# A minibinder against a bacterial TIGR04076 family protein

The starting design is a 94-residue minibinder that lays two helices across its target, a bacterial TIGR04076 family protein.

Target sequence: MSDVIAKVISQKGTCEAQHKAGDEFVIGDQTPPNLCSWAFYSIFPFAQVLQFGGSFPWEKDRNKTTVACPDPTNPVVFELRRTPSR

Starting binder: SRERNIQRIVGIILQNLDAARKFVKYGERELAEYMLEAMEPMVDILYLYVKPNPKALELYEKFMRILSKKDKTPEDFEEMMELIREIEEVLLNN

The predicted pose of the binder on its target:
Amino acid sequence: MSDVIAKVISQKGTCEAQHKAGDEFVIGDQTPPNLCSWAFYSIFPFAQVLQFGGSFPWEKDRNKTTVACPDPTNPVVFELRRTPSR
Amino acid sequence: SRERNIQRIVGIILQNLDAARKFVKYGERELAEYMLEAMEPMVDILYLYVKPNPKALELYEKFMRILSKKDKTPEDFEEMMELIREIEEVLLNN
């Protein structure tokens, strides 16, 4: 199982959790600190596909995908990337 | 709020349905099913808002009938997504 890095690549308006473009969160054995719970829930199934060696065939990079948080007004968009295995 | 929670629940369902639709288009049936399984708690919680609203309940039942199909097409996912958007509209504009 690989760690996945969730990076904020787009944020518009006001994010209640104060997320900003460039922020990164590690999704591994534990939940990362300061990530909005709705955002975590929304991205976690997609992160698990990457964690267990899956990929998203519509993505140019098989180690990545993009997932939005469910904020209806100011959605934060994350790039999820699988970290390299040794 | 009730409105923000409904919108968040709907957003999660729509994003998983869209991913499932794409997985089906690329022949990744097991990953499509995974996305549908992952959204089930949100579909179940949405029912709490739907149950007291006869119009929303009718749409939800149509959605569930399509969701229960064994071999869904990308068009089935598009129909499910539209039904979820209609449910949201009914619940928020009541």

Helix 1 runs from the target's acidic Glu16 and Asp71, past Trp38, Pro70 and Phe46, to a loop carrying Phe56, Pro57 and Trp58. Helix 2 covers a helical stretch presenting Tyr41, Pro45, Gln48 and Val49. All structures and binding effects here are computed, not measured.

Each trial mutates the current lead, initially the starting design. Mutated residues always belong to the binder, and their contact partners to the target.

## The Trp58 loop and the surface around Phe46

Trial 1 changes arginine 8 to glutamine, glutamine 15 to arginine, lysine 22 to phenylalanine and methionine 42 to asparagine. The originals respectively salt-bridge Glu16, hydrogen-bond the Ala68 backbone, touch Trp58 and touch Tyr41. Carrying these mutations, the binder is predicted to bind far worse than the current lead. Position 8 loses its salt bridge, while the new arginine adds a bond to the Cys69 backbone. No single cause can be isolated.

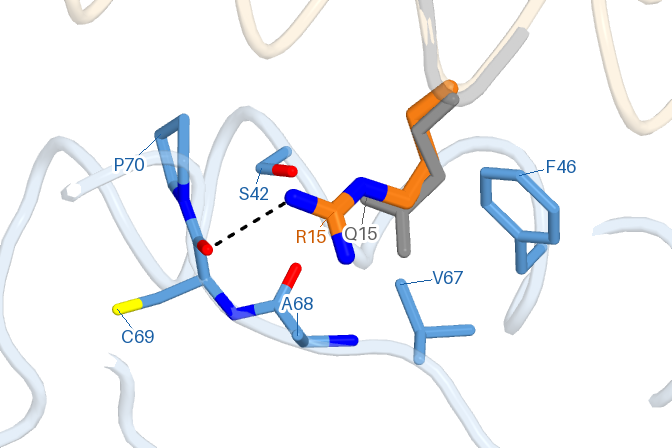
Glutamine 15 to arginine near Phe46, Ala68 and Cys69, with the old side chain gray, the new orange and target residues blue. Throughout, dashed lines are the polar contacts of just the one model drawn; the discussion ignores those that don't recur across predictions.

Trial 2 changes lysine 22 to leucine, phenylalanine 23 to glutamate, proline 41 to tyrosine and methionine 42 to isoleucine. The first pair lies against the Trp58 loop, the second beside target Tyr41. The variant is modelled as much the weaker binder. Glutamate loses the ring's contact with Phe56, and a charge probably suits this nonpolar loop poorly.

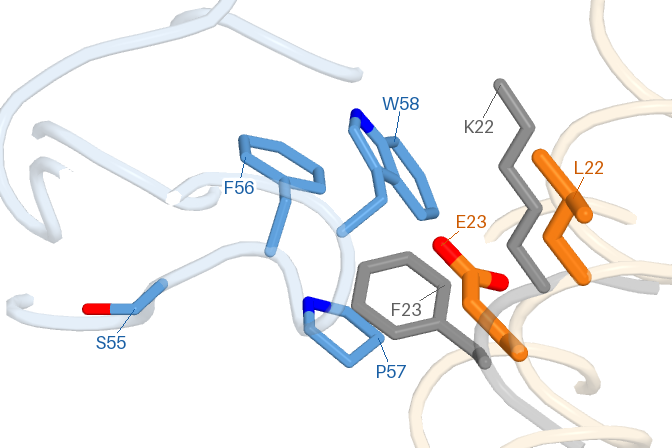
Phenylalanine 23 to glutamate and lysine 22 to leucine, with target Phe56, Pro57 and Trp58.

Trial 3 changes glutamine 15 to tryptophan, lysine 22 to leucine, leucine 31 to phenylalanine and methionine 42 to isoleucine, at contacts with Ala68, Trp58, Val49 and Tyr41 respectively. Given these, binding is expected to be greatly diminished. Both new rings find extra contacts, but the hydrogen bond to Ala68 disappears, perhaps leaving a backbone group covered and unpaired.

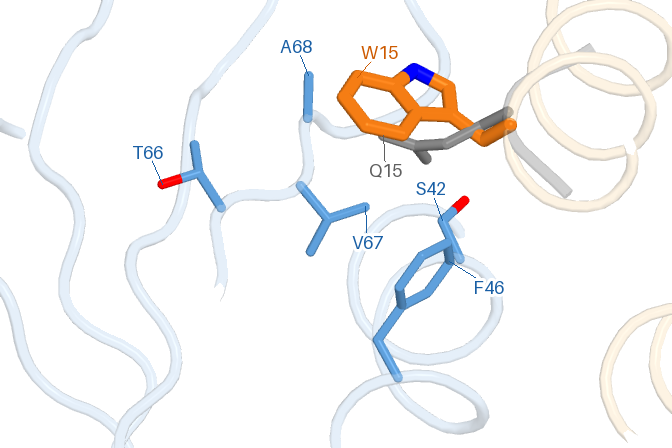
Glutamine 15 to tryptophan, with target Phe46, Val67 and Ala68.

Trial 4 changes isoleucine 9 to alanine, alanine 19 to valine, leucine 31 to methionine and alanine 38 to leucine. The isoleucine grazes Trp38, and the others meet Phe46, Val49 and Pro45. The prediction marks this variant as strongly affinity-lowering. Valine reaches Trp58, but binder Tyr34 loses Pro45 and Gln48, and binder Arg4 loses its bridge to Asp71. Enlarging the alanines may wedge the surfaces apart.

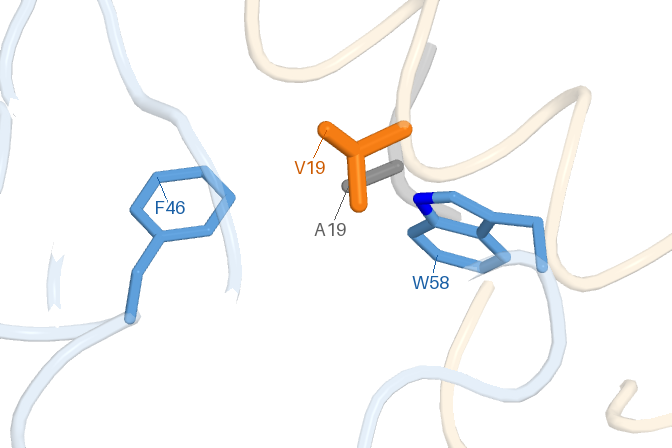
Alanine 19 to valine, with target Phe46 and Trp58.

## The helical face from Trp38 to Val49

Trial 5 changes arginine 8 to proline and alanine 38 to glycine. The arginine bridges to Glu16 and lies along Trp38 and Pro70, while the alanine meets Pro45. Predicted affinity is sharply reduced. Proline keeps the ring contacts without the bridge, and glycine trades Pro45 for a backbone hydrogen bond to Tyr41. Both residues tend to destabilize helices, which is a likely cost.

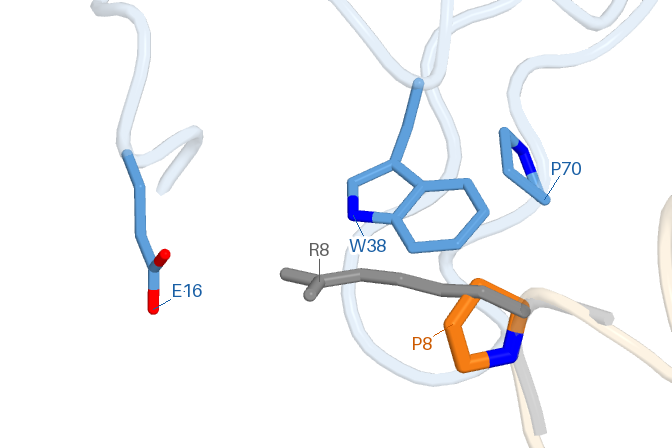
Arginine 8 to proline, with target Glu16, Trp38 and Pro70.

Trial 6 changes tyrosine 34 to isoleucine and methionine 42 to phenylalanine. The tyrosine covers Pro45 and Val49 and hydrogen-bonds Gln48; the methionine touches Tyr41. The computed effect on binding is a large reduction. Phenylalanine keeps Tyr41, but binder Ile12 loses it, and position 34 makes no lasting contact. A short, branched side chain probably cannot span that gap.

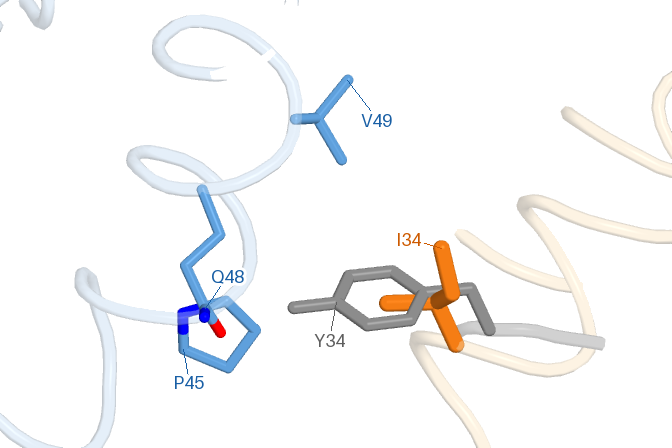
Tyrosine 34 to isoleucine, with target Pro45, Gln48 and Val49.

## The Pro70 and Pro57 ends of the site

Trial 7 changes glutamine 7 to lysine, arginine 8 to glycine, isoleucine 12 to threonine and phenylalanine 23 to tyrosine. The glutamine touches Pro72, the next two cover Trp38 and Pro70, and the phenylalanine meets the Trp58 loop. So mutated, the binder is predicted to bind far worse. Tyrosine adds a bond to the Ser55 backbone, but glycine and threonine only skim the target, and the lost packing probably dominates.

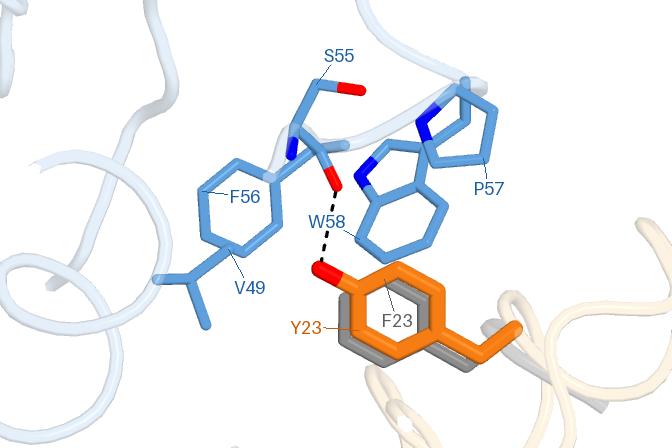
Phenylalanine 23 to tyrosine, with target Ser55, Phe56, Pro57 and Trp58.

Trial 8 changes lysine 22 to tyrosine and glutamate 28 to alanine. The lysine rests on Trp58, and the glutamate brushes Pro57. Against the current lead, this is computed to be much the weaker binder. Tyrosine still meets Trp58 and alanine has no stable partner, so the contacts do not explain the drop.

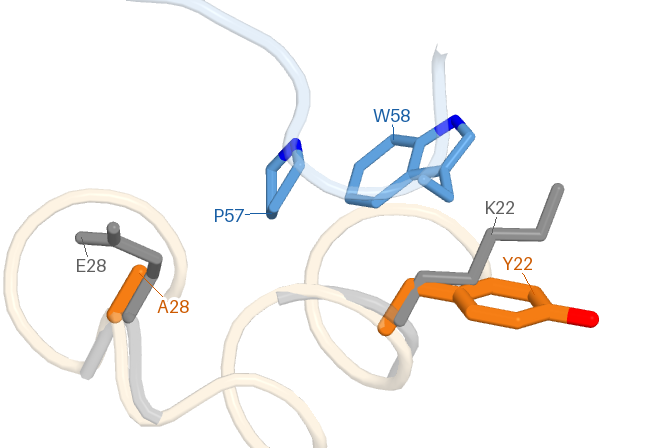
Lysine 22 to tyrosine and glutamate 28 to alanine, with target Pro57 and Trp58.

Trial 9 changes isoleucine 12 to leucine and methionine 35 to glutamine. The isoleucine nestles among Trp38, Tyr41 and Pro70, and the methionine touches Phe46. Expected binding is greatly diminished. Leucine keeps Tyr41 but exchanges Trp38 and Pro70 for Ser42, while glutamine sets a polar amide beside Phe46. Either shape or polarity could be responsible.

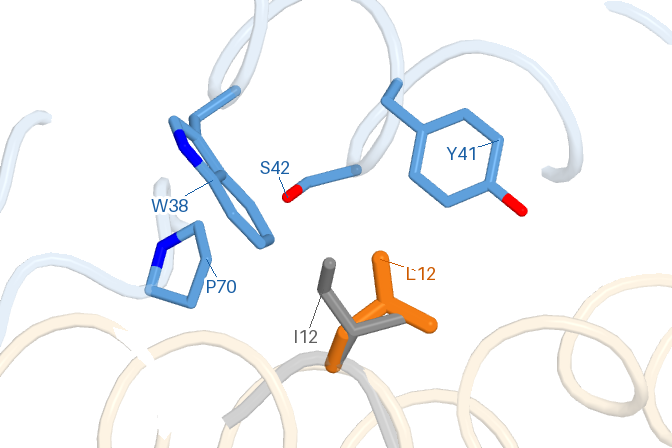
Isoleucine 12 to leucine, with target Trp38, Tyr41, Ser42 and Pro70.

Trial 10 changes arginine 4 to tyrosine, phenylalanine 23 to tryptophan, glutamate 28 to aspartate and alanine 38 to leucine. The arginine pairs with Glu16 and Asp71, the next two lie by Pro57, and the alanine meets Pro45. The combination is predicted to be strongly affinity-lowering. Tyrosine trades the salt bridges for Trp38, and tryptophan keeps the loop contacts. As in trial 4, binder Tyr34 loses Pro45, suggesting that the new leucine crowds it.

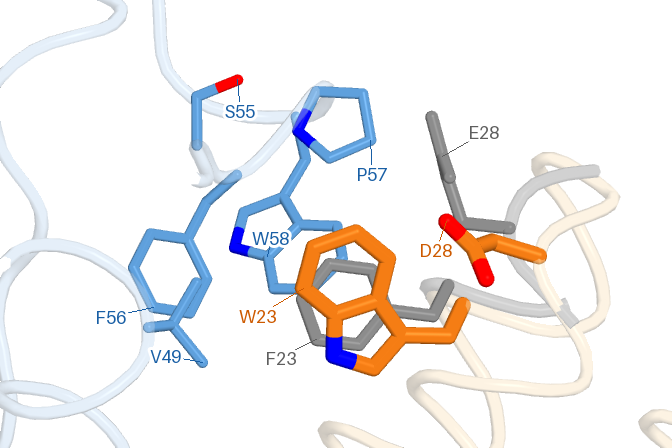
Phenylalanine 23 to tryptophan and glutamate 28 to aspartate, with target Phe56, Pro57 and Trp58.

Trial 11 changes arginine 8 to methionine and methionine 42 to lysine. The arginine engages Glu16, Trp38 and Pro70, and the old methionine touches Tyr41. Predicted affinity is improved, and this variant becomes the current lead. Binder Met8 gives up the salt bridge, keeps both rings and adds Asp71. Lysine retains Tyr41, and binder Tyr34 gains a bond to the Pro45 backbone. Nonpolar coverage may matter more than charge at position 8, though neither mutation is tested alone.

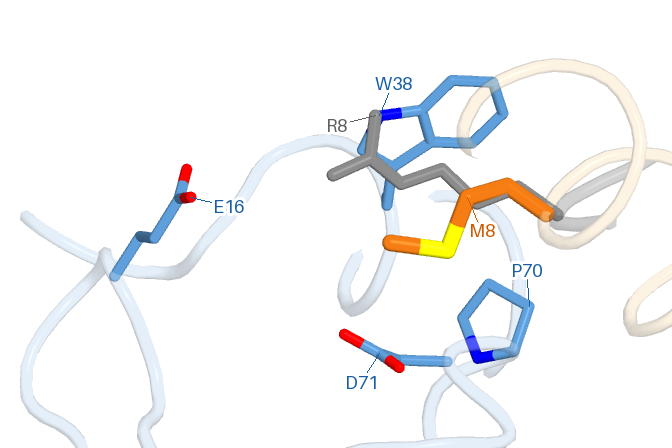
Arginine 8 to methionine, with target Glu16, Trp38, Pro70 and Asp71.

Trial 12 changes isoleucine 12 to leucine, asparagine 16 to arginine, alanine 19 to phenylalanine and proline 41 to glutamate. The isoleucine meets Trp38, Tyr41 and Pro70, the next two lie by Phe46, and the proline grazes Tyr41. The modelled effect is a large reduction in binding. Yet leucine keeps its partners, arginine bonds to the Tyr41 and Ser42 backbone, and phenylalanine reaches Phe56 and Trp58. Binder Tyr34 loses its Pro45 bond, but the contacts otherwise explain little.

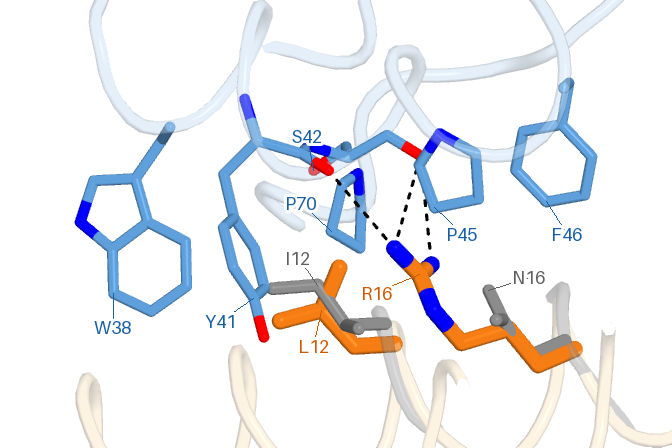
Isoleucine 12 to leucine and asparagine 16 to arginine, with target Trp38, Tyr41, Ser42 and Phe46.

Trial 13 changes glutamine 7 to isoleucine, methionine 8 to aspartate, isoleucine 12 to tyrosine and alanine 19 to isoleucine. The glutamine touches Pro72, the middle pair shares Trp38 and Pro70, and the alanine faces Phe46. With these, the binder is predicted to bind far worse than the current lead. Positions 8 and 12 both leave Pro70, and the aspartate sits near target Asp71, where like charges probably repel.

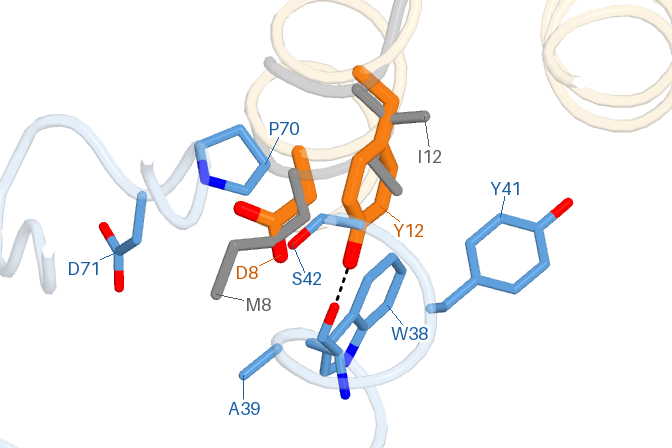
Isoleucine 12 to tyrosine and methionine 8 to aspartate, with target Trp38, Pro70 and Asp71.

## The centre: Ser42, Pro45 and Phe46

Trial 14 changes isoleucine 9 to threonine, glutamine 15 to asparagine, tyrosine 34 to phenylalanine and methionine 35 to phenylalanine. The isoleucine touches Trp38, the glutamine Phe46 and Ala68, the tyrosine Pro45 and Val49, and the methionine Phe46. The variant is modelled as the stronger binder and becomes the current lead.

Asparagine keeps the Ala68 hydrogen bond and adds another to Ser42. Binder Phe35 spreads across Pro45, Phe46, Val49 and Phe56, binder Phe34 covers Pro45, Gln48 and Val49, and threonine only brushes Trp38. Fuller nonpolar packing and a well-placed amide plausibly both help, but their shares cannot be separated.

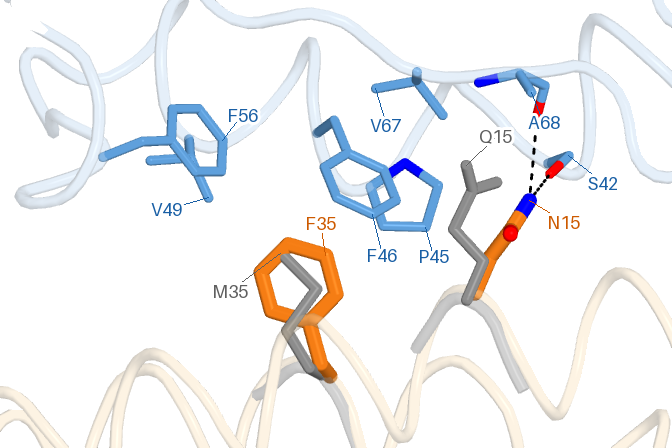
Glutamine 15 to asparagine and methionine 35 to phenylalanine, with target Ser42, Phe46, Phe56 and Ala68.

Trial 15 changes valine 10 to alanine, phenylalanine 35 to methionine, leucine 36 to valine and lysine 42 to leucine. Only the phenylalanine, around Phe46, and the lysine, on Tyr41, consistently meet the target. Binding is expected to be diminished. The new leucine keeps Tyr41, but methionine reaches Phe46 alone. That supports a role for the ring, although the other mutations may contribute.

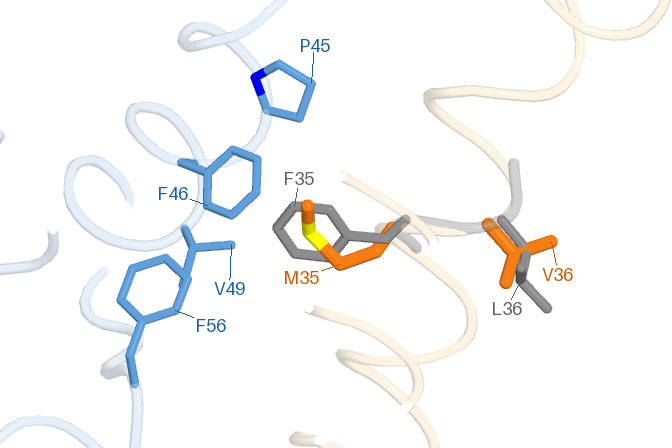
Phenylalanine 35 to methionine and leucine 36 to valine, with target Pro45, Phe46, Val49 and Phe56.

Trial 16 changes methionine 8 to glutamine, asparagine 15 to phenylalanine, phenylalanine 34 to tyrosine and lysine 42 to leucine. The asparagine bonds to Ser42 and Ala68, while the others rest around Pro70, Pro45 and Tyr41. The prediction classes this set as strongly affinity-lowering. The new phenylalanine lies along Ala68, Cys69 and Pro70 without those hydrogen bonds, a probable cost. Position 8 also loses Asp71, and binder Phe35 loses Phe56.

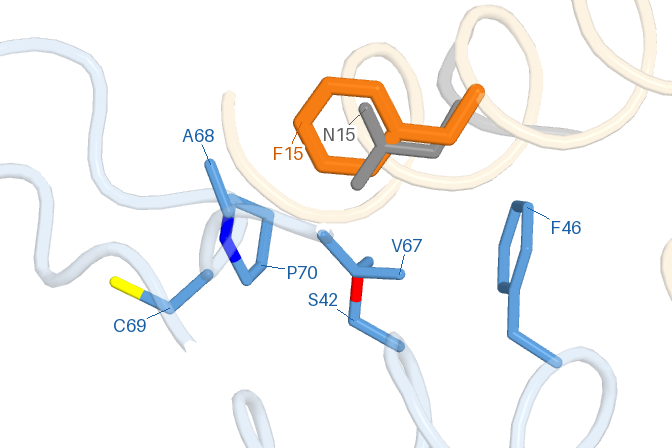
Asparagine 15 to phenylalanine, with target Ser42, Ala68, Cys69 and Pro70.

Trial 17 changes leucine 31 to alanine, phenylalanine 35 to arginine, alanine 38 to serine and proline 41 to phenylalanine. The leucine and proline skirt Val49 and Tyr41, the phenylalanine covers the Phe46 patch, and the alanine meets Pro45. Computed affinity is sharply reduced. Arginine and serine make only glancing contact, and binder Phe34 loses Pro45 and Gln48. Polar groups seem ill-suited to this hydrophobic centre.

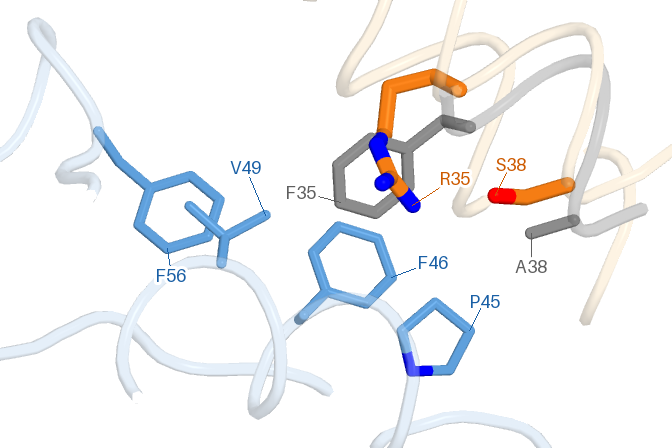
Phenylalanine 35 to arginine and alanine 38 to serine, with target Pro45, Phe46 and Val49.

## What the target wants from a binder

The best design comes from trial 14 and retains the mutations of trial 11. It is predicted to bind better than the start, with a confidently modelled interface.

Final binder: SRERNIQMTVGIILNNLDAARKFVKYGERELAEFFLEAMEPKVDILYLYVKPNPKALELYEKFMRILSKKDKTPEDFEEMMELIREIEEVLLNN

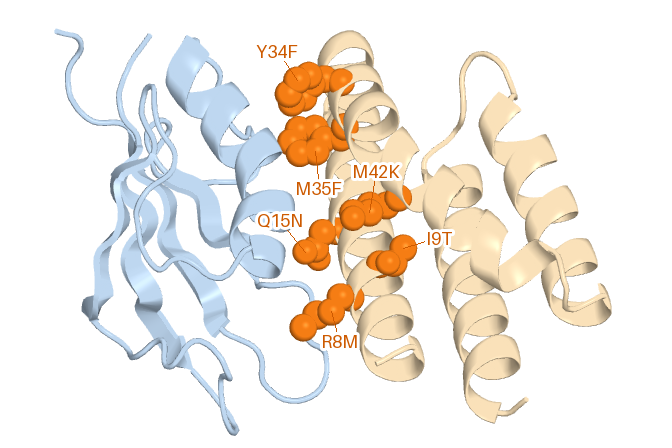
The final complex, target pale blue and binder pale orange, with side chains that differ from the start as orange spheres.

The predictions favor a largely nonpolar binding face, though every preference is inferred from mutations made in groups. Binder Met8 and Ile12 supply aliphatic cover for target Trp38 and Pro70, and binder Phe34 and Phe35 lay aromatic rings over target Pro45 and Val49. Binder Lys22, Phe23 and Tyr26 hold the Trp58 loop.

Polar side chains are favored at particular spots: a short amide at binder position 15 for Ser42 and the Ala68 backbone, and arginine at 4 for Glu16 and Asp71. Lysine at 42 appears to suit the surface beside Tyr41.

The predictions disfavor designs that replace the small binder Ala19 or Ala38, put bulk at 15, shorten the reach of 34, or place an acid at 8 or 23. The same goes for polar side chains at 35 and for glycine or proline introduced into the helices. Extra contacts alone are a poor guide, since several variants gain them and are still predicted to bind far worse.